The target was an acyl-CoA thioesterase from a Caldilineaceae bacterium. The binding site lay across the helices at the two ends of its chain. All structures and binding outcomes here came from a prediction model, not from measurement.

Target sequence: MSIREELLKQATVTTTIDVRFAETDAMGVAHHAAYVIWLETGRVAWLQRIGVPYTEIAAAGYHFAVTGLHVQYRSSAAFGDTVRLVSRMNKLRSRQIDFGYELYQAGSDVLLAAATSEHICVDLAGKMTRLPVVYLQRIEDGVLQLATALAS

Starting binder, 75 residues long: MNKFERLVEKYKEKLPLADIESPQAAVFVFLTKLMVYRKYKRGEYDKLSDKQKEIFDAIMGSGVDFDEALEEAEQ

Structure prediction before any mutation:
């Protein structure tokens, strides 16, 4: 594993999710599908924190199309719970971008779920394309700035 | 133990990493130093932030051969 790939995985961004009533069943337990939506919140927040907001990438005519998603559910989250979502980038290539996630009960190390998502870069016509080098460089630079701040 | 953890163990006394309780945090700090050093080696010193330049100064003052450390990490 390269230095860059390892640093990416260590450069985490934490997002807080308050479990909404609409996301739960009659027993107050969050539906498994709600976790998937929370993951999107996490990867968008990660890019925002890194200084390369997804909205900017999208405005330039590029999208990350989901090609794979895995969620390992460990424990339930309930209405009224707060979830601590930890997101990281697992892979950054010109055509492929992957994220990893861990979800915890807030204020604890109780793991609710672990997940990964795999993406390809596509243009506005949906055709696989290369993310421009400027965005790859800006993501790498943002990761190093985050790493610098966390190491202090 | 992965290779980055082994490298942290090798250099931890000279790169005050031994005081870092979490093995993951120690690897993170070490990799951050390596990447700052790599930017310097690529002629990109002027692109480093002020905090990153402080990290670079600490690297150069450490007595560690960062050319060797970087080579080992890239294997």
């Amino acid at each position: 594993m390269s230095i860059r790939e390892e640093l990416l995985k260590q450069a985490t961004v934490t997002t807080t999710i308050d479990v909404r009533f609409a996301e739960t069943d009659a027993m107050g337990v969050a539906h498994h599908a709600a976790y998937v939506i929370w993951l999107e919140t996490g990867r968008v927040a990660w890019l925002q924190r890194i200084g390369v907001p997804y909205t900017e990438i999208a405005a330039a005519g590029y999208h990350f199309a989901v090609t794979g998603l895995h969620v390992q559910y460990r424990s339930s989250a309930a209405f009224g719970d707060t979830v601590r979502l930890v997101s990281r980038m697992n892979k950054l290539r010109s055509r492929q971008i992957d994220f990893g996630y861990e979800l915890y009960q807030a204020g604890s190390d109780v793991l609710l779920a672990a997940a990964t998502s795999e993406h390809i870069c596509v243009d506005l016509a949906g055709k696989m394309t290369r993310l421009p080098v400027v965005y790859l460089q800006r993501i790498e630079d943002g990761v190093l700035q985050l790493a610098t701040a966390l190491a202090s | 133990m992965n290779k980055f953890e082994r490298l942290v163990e090798k250099y931890k006394e000279k790169l005050p990493l031994a005081d870092i309780e979490s093995p993951q945090a120690a690897v993170f700090v070490f990799l951050t130093k390596l990447m700052v050093y790599r930017k310097y080696k690529r002629g990109e010193y002027d692109k480093l932030s002020d905090k990153q330049k402080e990290i670079f100064d600490a690297i150069m003052g450490s007595g560690v051969d960062f050319d060797e450390a970087l080579e080992e990490a890239e294997q």

The binder's second helix supplied most of the starting interface. Its F28, L31, T32 and M35 covered a largely nonpolar patch around target I3, L7, L144 and A147, while its K39 formed a salt bridge with target D141. Each round changed the best design so far, called the parent.

When the binder took on L31E/T32Y/A73Y in round 1, its predicted engagement with the target was impaired. Binder L31 had rested on target E6 and L7, T32 on A147, and A73 on I3. The variant could not be placed reliably, so charge repulsion near E6 and crowding by the tyrosines were only possible explanations.

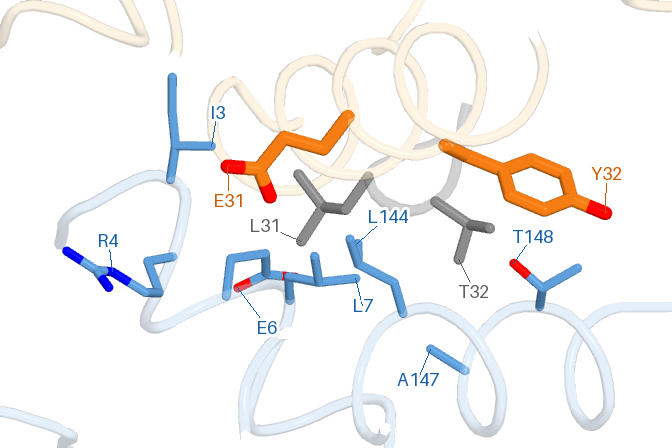
T32Y and L31E, with old side chains gray, new ones orange, and target residues including E6, L7 and A147 blue. These views use one predicted model apiece and draw its polar contacts as dashes; the description keeps to bonds found in a majority of the models.

The thing to know about F28S/Q52Y/L70I, in round 2, was that it weakened the modelled interaction. Binder F28 had spanned both target helices, Q52 had hydrogen-bonded to target T148, and L70 had grazed target I3. Small, polar serine probably could not cover the ring's patch, but no dependable complex emerged to show this.

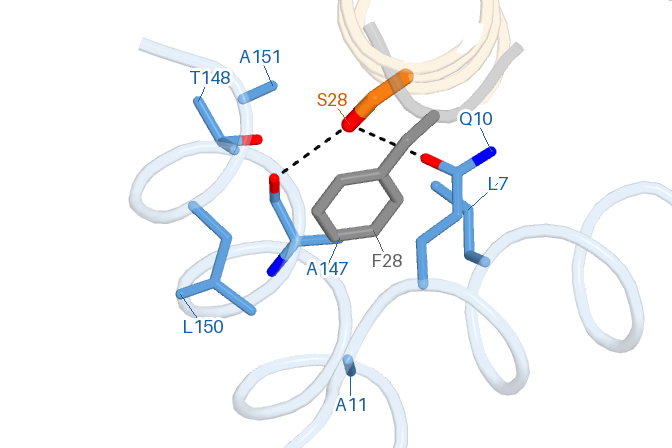
F28S beside target L7, Q10, A147 and L150.

Following T32I/R38E/S49T in round 3, the complex showed greatly improved predicted binding, and this design became the parent. Binder I32 kept threonine's contact with target A147, now with a wholly nonpolar side chain. Binder R38 had only brushed target I3, whereas E38 formed a salt bridge with target R4, and T49 reached target Q145 where serine had had no steady partner. Elsewhere, binder L34 gained contact with target I3 and Q52 lost its hydrogen bond. Better matching of charge and hydrophobic surface plausibly helped, though no single change could be credited.

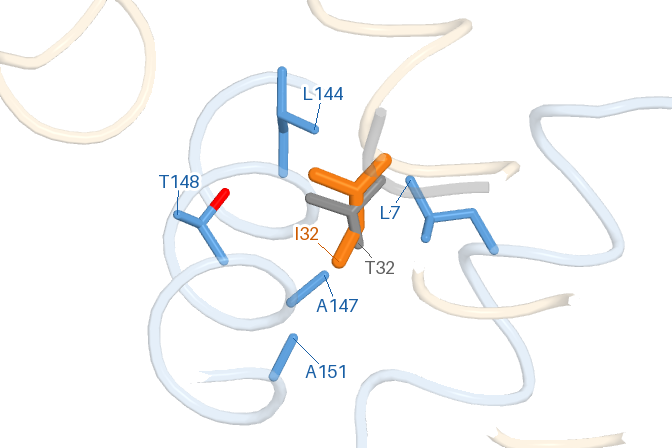
T32I among target L7, L144, A147 and T148.

In round 4, the computed affinity conferred by M35D/V36I/R42W trailed far behind the parent's. Binder M35 had nestled among target I3, R4, L7 and L144, with V36 against L144 and R42 near the like-charged R4. Burying aspartate's charge was a likely cost, although the variant's placement was uncertain.

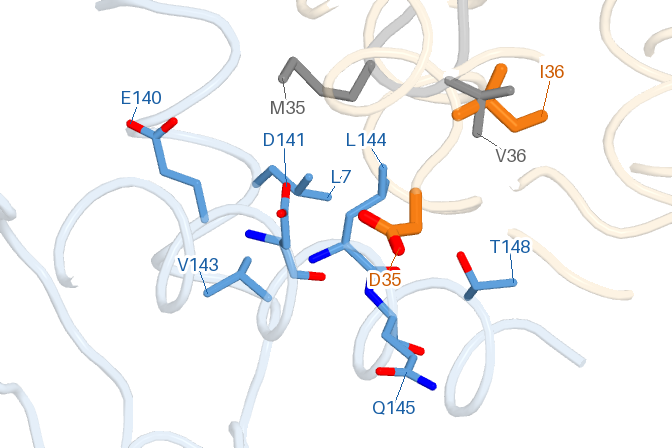
M35D and V36I laid onto the parent's pose, near target L7, D141 and L144.

The predicted affinity of the L31F variant in round 5, set against the parent, came out far behind. Phenylalanine touched target I3, E6 and L7 just as leucine had, but binder F4 lost I3 and E6, and binder L34 lost I3. The larger ring seemed to keep its place at its neighbours' expense.

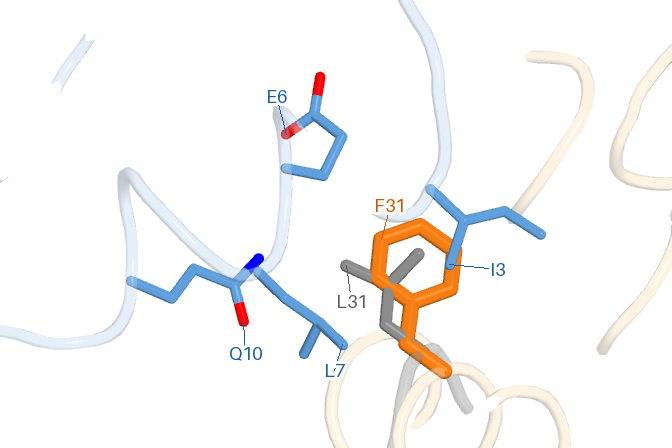
L31F beside target I3, E6, L7 and Q10.

Once the binder took on F28L in round 6, its expected engagement was enhanced, and the change was carried forward into a new parent. Leucine kept the ring's contacts with target Q10, L150 and A151 but gave up L7 and A147, while binder V36 lost target L144. The contacts alone did not explain the gain; perhaps the smaller side chain fitted with less strain.

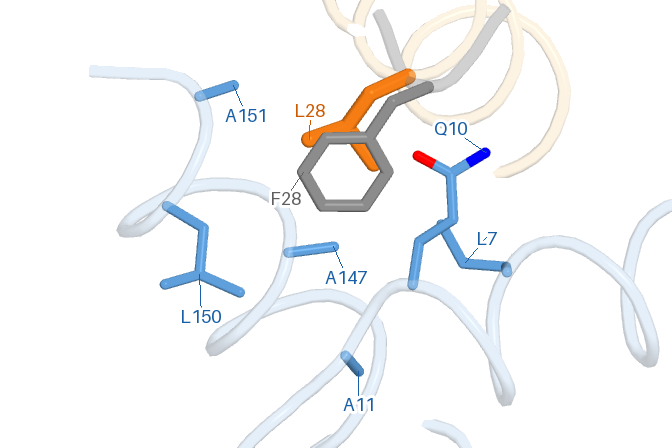
F28L among target L7, Q10, L150 and A151.

Round 7 tried V8I, which sharply weakened the predicted interaction. Neither side chain at this first-helix position held steady contact with the target, yet the binder shifted. Its I20 and Q24 found new partners, while its K3, F4 and L28 lost target M1, I3 and A151, respectively. The extra bulk may have altered the binder's internal packing.

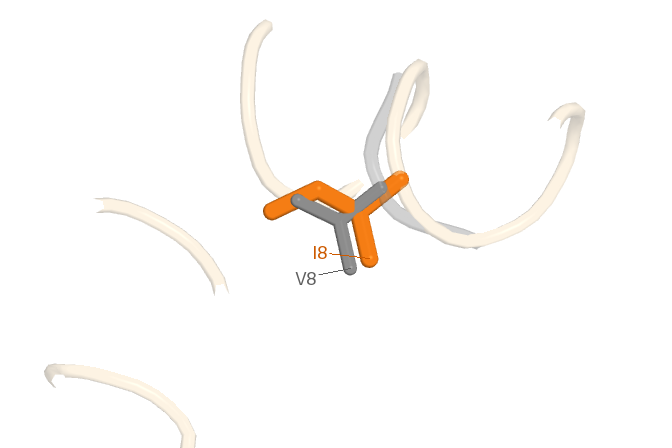
V8I, with the parent laid onto the new pose and no target residue close enough to draw.

Following L28I/L31F/E74D in round 8, the complex showed severely impaired binding in the model, with no trustworthy arrangement to inspect. Binder L28 had touched target Q10, L150 and A151, L31 had covered I3, E6 and L7, and E74 had only skimmed I3. L31F was a reasonable suspect, having already done harm alone.

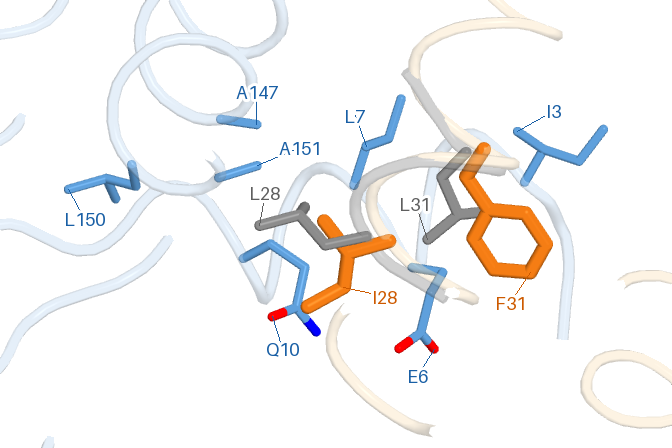
L28I and L31F near target I3, L7, Q10 and L150.

The affinity predicted for F4N in round 9 fell far short of the parent's. The binder's phenylalanine had lain across target S2, I3 and E6, whereas asparagine offered only a hydrogen bond to E6. Binder K3 also lost its hydrogen bond to the backbone of target M1. A polar contact apparently could not replace the ring's broad surface.

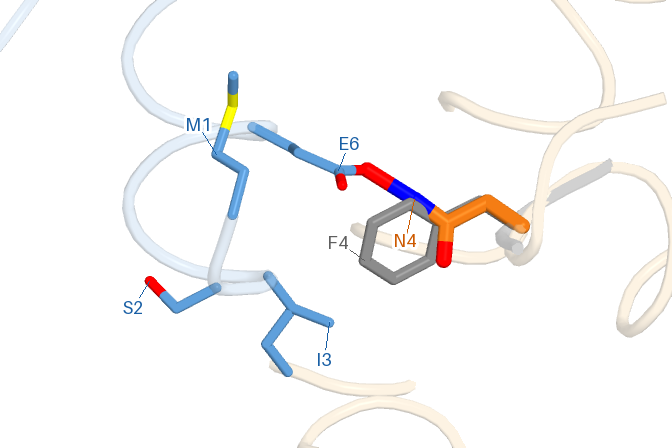
F4N beside target M1, S2, I3 and E6.

In round 10, the F4R/L31I/R42M variant came out far behind the parent in computed affinity. It removed the binder's positive charge at position 42, near target R4, but also replaced F4 and L31, which had both covered target I3 and E6. Disturbed packing there may have outweighed any relief, though no reliable complex was available to check.

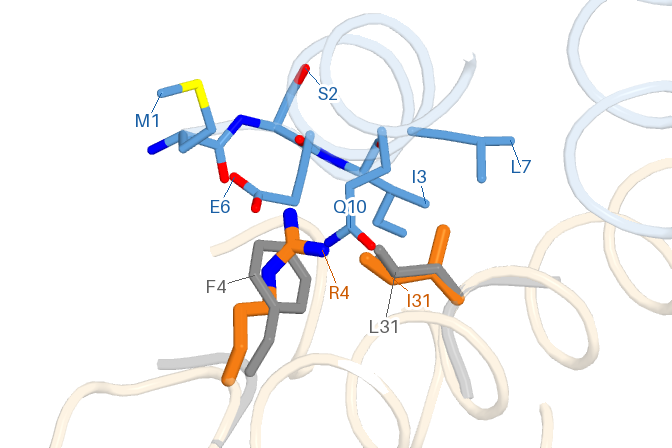
F4R and L31I laid onto the parent's pose, near target I3, E6 and L7.

With F4L/R42K/A73G in round 11, the binder's predicted engagement was badly impaired. Binder L4 retained target E6 but not S2 or I3, and G73 scarcely reached I3, which alanine had rested against. Binder K42 left a positive charge near target R4, and K3 again lost its hydrogen bond. Although binder V36 regained target L144, thinner cover over I3 plausibly mattered more.

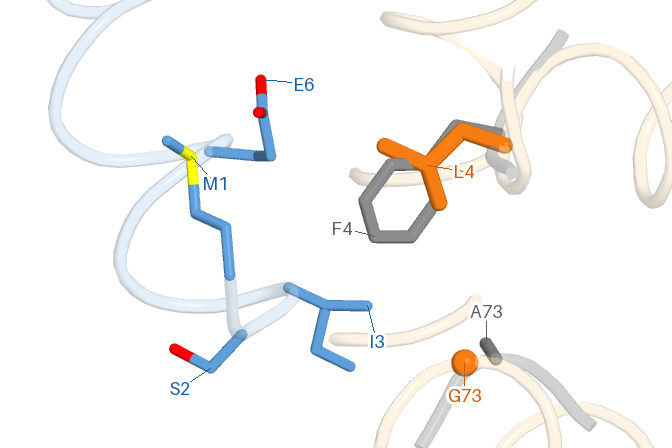
F4L and A73G around target M1, S2, I3 and E6.

The thing to know about M35P/Q52H/A73G, in round 12, was that it greatly weakened the modelled interaction. Binder M35 and Q52 had shared target L144, and M35 and A73 had shared I3. Proline and glycine both tend to destabilize helices, a possible reason why the variant found no convincing position.

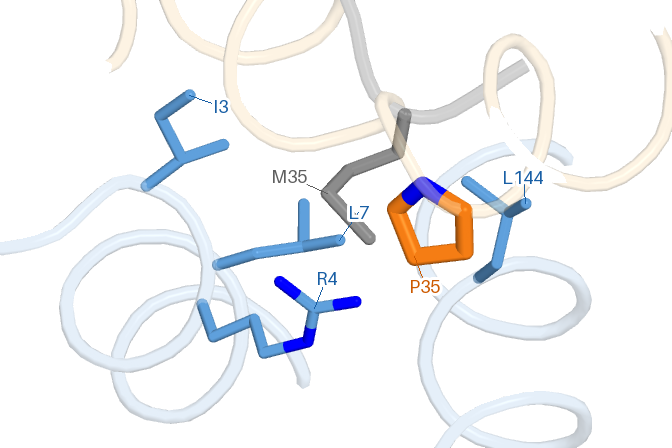
M35P laid onto the parent's pose, among target I3, R4, L7 and L144.

After L34H/Q52F/A73L in round 13, the complex showed much poorer predicted binding. Binder L34 and A73 had both met target I3, and Q52 had met L144. The new contacts could not be established, but a polar histidine and bulkier replacements elsewhere may have fitted these nonpolar surfaces badly.

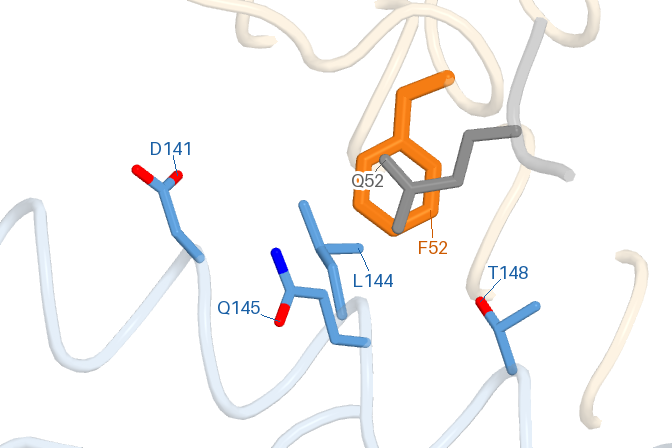
Q52F near target D141, L144, Q145 and T148.

The expected affinity conferred by I32F/T49N/Q52I in round 14 trailed the parent's by a wide margin. Binder I32 had sat against target L144 and A147 and Q52 against L144, while T49 by then hardly reached Q145. A ring at position 32 may have been too large, as suspected for tyrosine earlier, but neither was tested alone or placed with confidence.

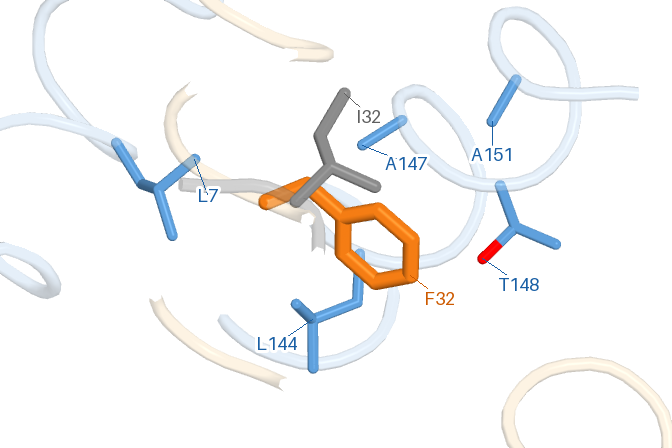
I32F among target L7, L144, A147 and A151.

Set against the parent, the E5Q variant of round 15 came out about even in predicted affinity and was not kept. Neither glutamate nor glutamine made lasting contact with the target, which suggested that this charge mattered little.

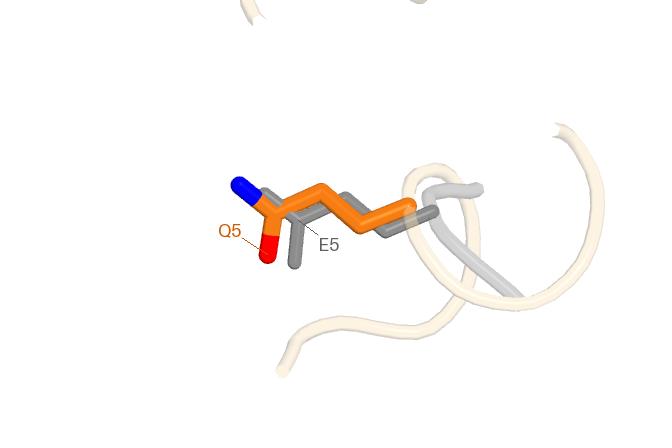
E5Q, with no target residue near enough to be shown.

When the binder took on K51R in round 16, its modelled engagement was roughly preserved, and the parent stayed. Lysine had lightly brushed target T148 and S152, and arginine brushed only T148, consistent with a mild swap at the rim of the interface.

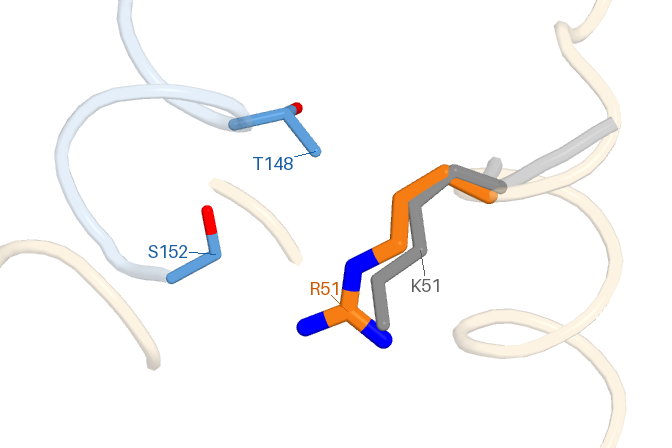
K51R beside target T148 and S152.

The best design overall was that of round 6, carrying F28L/T32I/R38E/S49T. Its predicted binding was far better than the starting binder's, and its interface was modelled with confidence.

Final sequence: MNKFERLVEKYKEKLPLADIESPQAAVLVFLIKLMVYEKYKRGEYDKLTDKQKEIFDAIMGSGVDFDEALEEAEQ

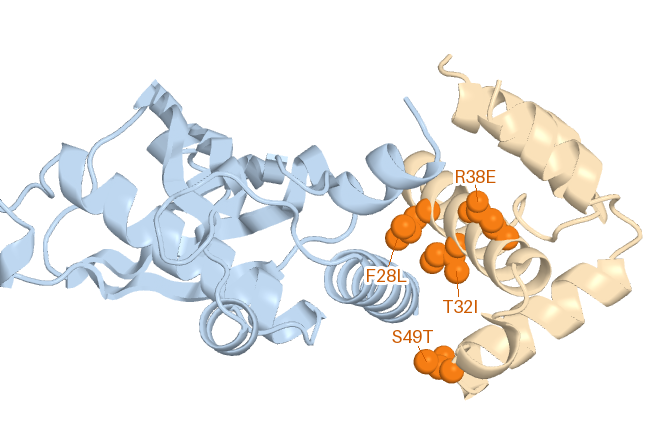
The whole final complex, with the target pale blue, the binder pale orange, and side chains that differ from the start as orange spheres.

Against this target, the predictions favored a helix presenting medium-sized nonpolar side chains: binder L28 against target Q10, L150 and A151, and binder L31, I32, L34 and M35 over target I3, L7, L144 and A147. They also favored keeping target I3 covered by the binder's aromatic F4, with its small A73 alongside. Around this core, the best design paired binder E38 with target R4 and binder K39 with target D141, while its K3 bonded to the backbone of target M1 and its Q52 lay against target L144.

The clearest things to avoid in the binder were phenylalanine at 31, asparagine at 4 and isoleucine at 8, and leucine was preferred to phenylalanine at 28. More tentatively, because they came with other changes, the predictions disfavored rings at 32, aspartate or proline at 35, serine at 28, and replacing Q52 or A73.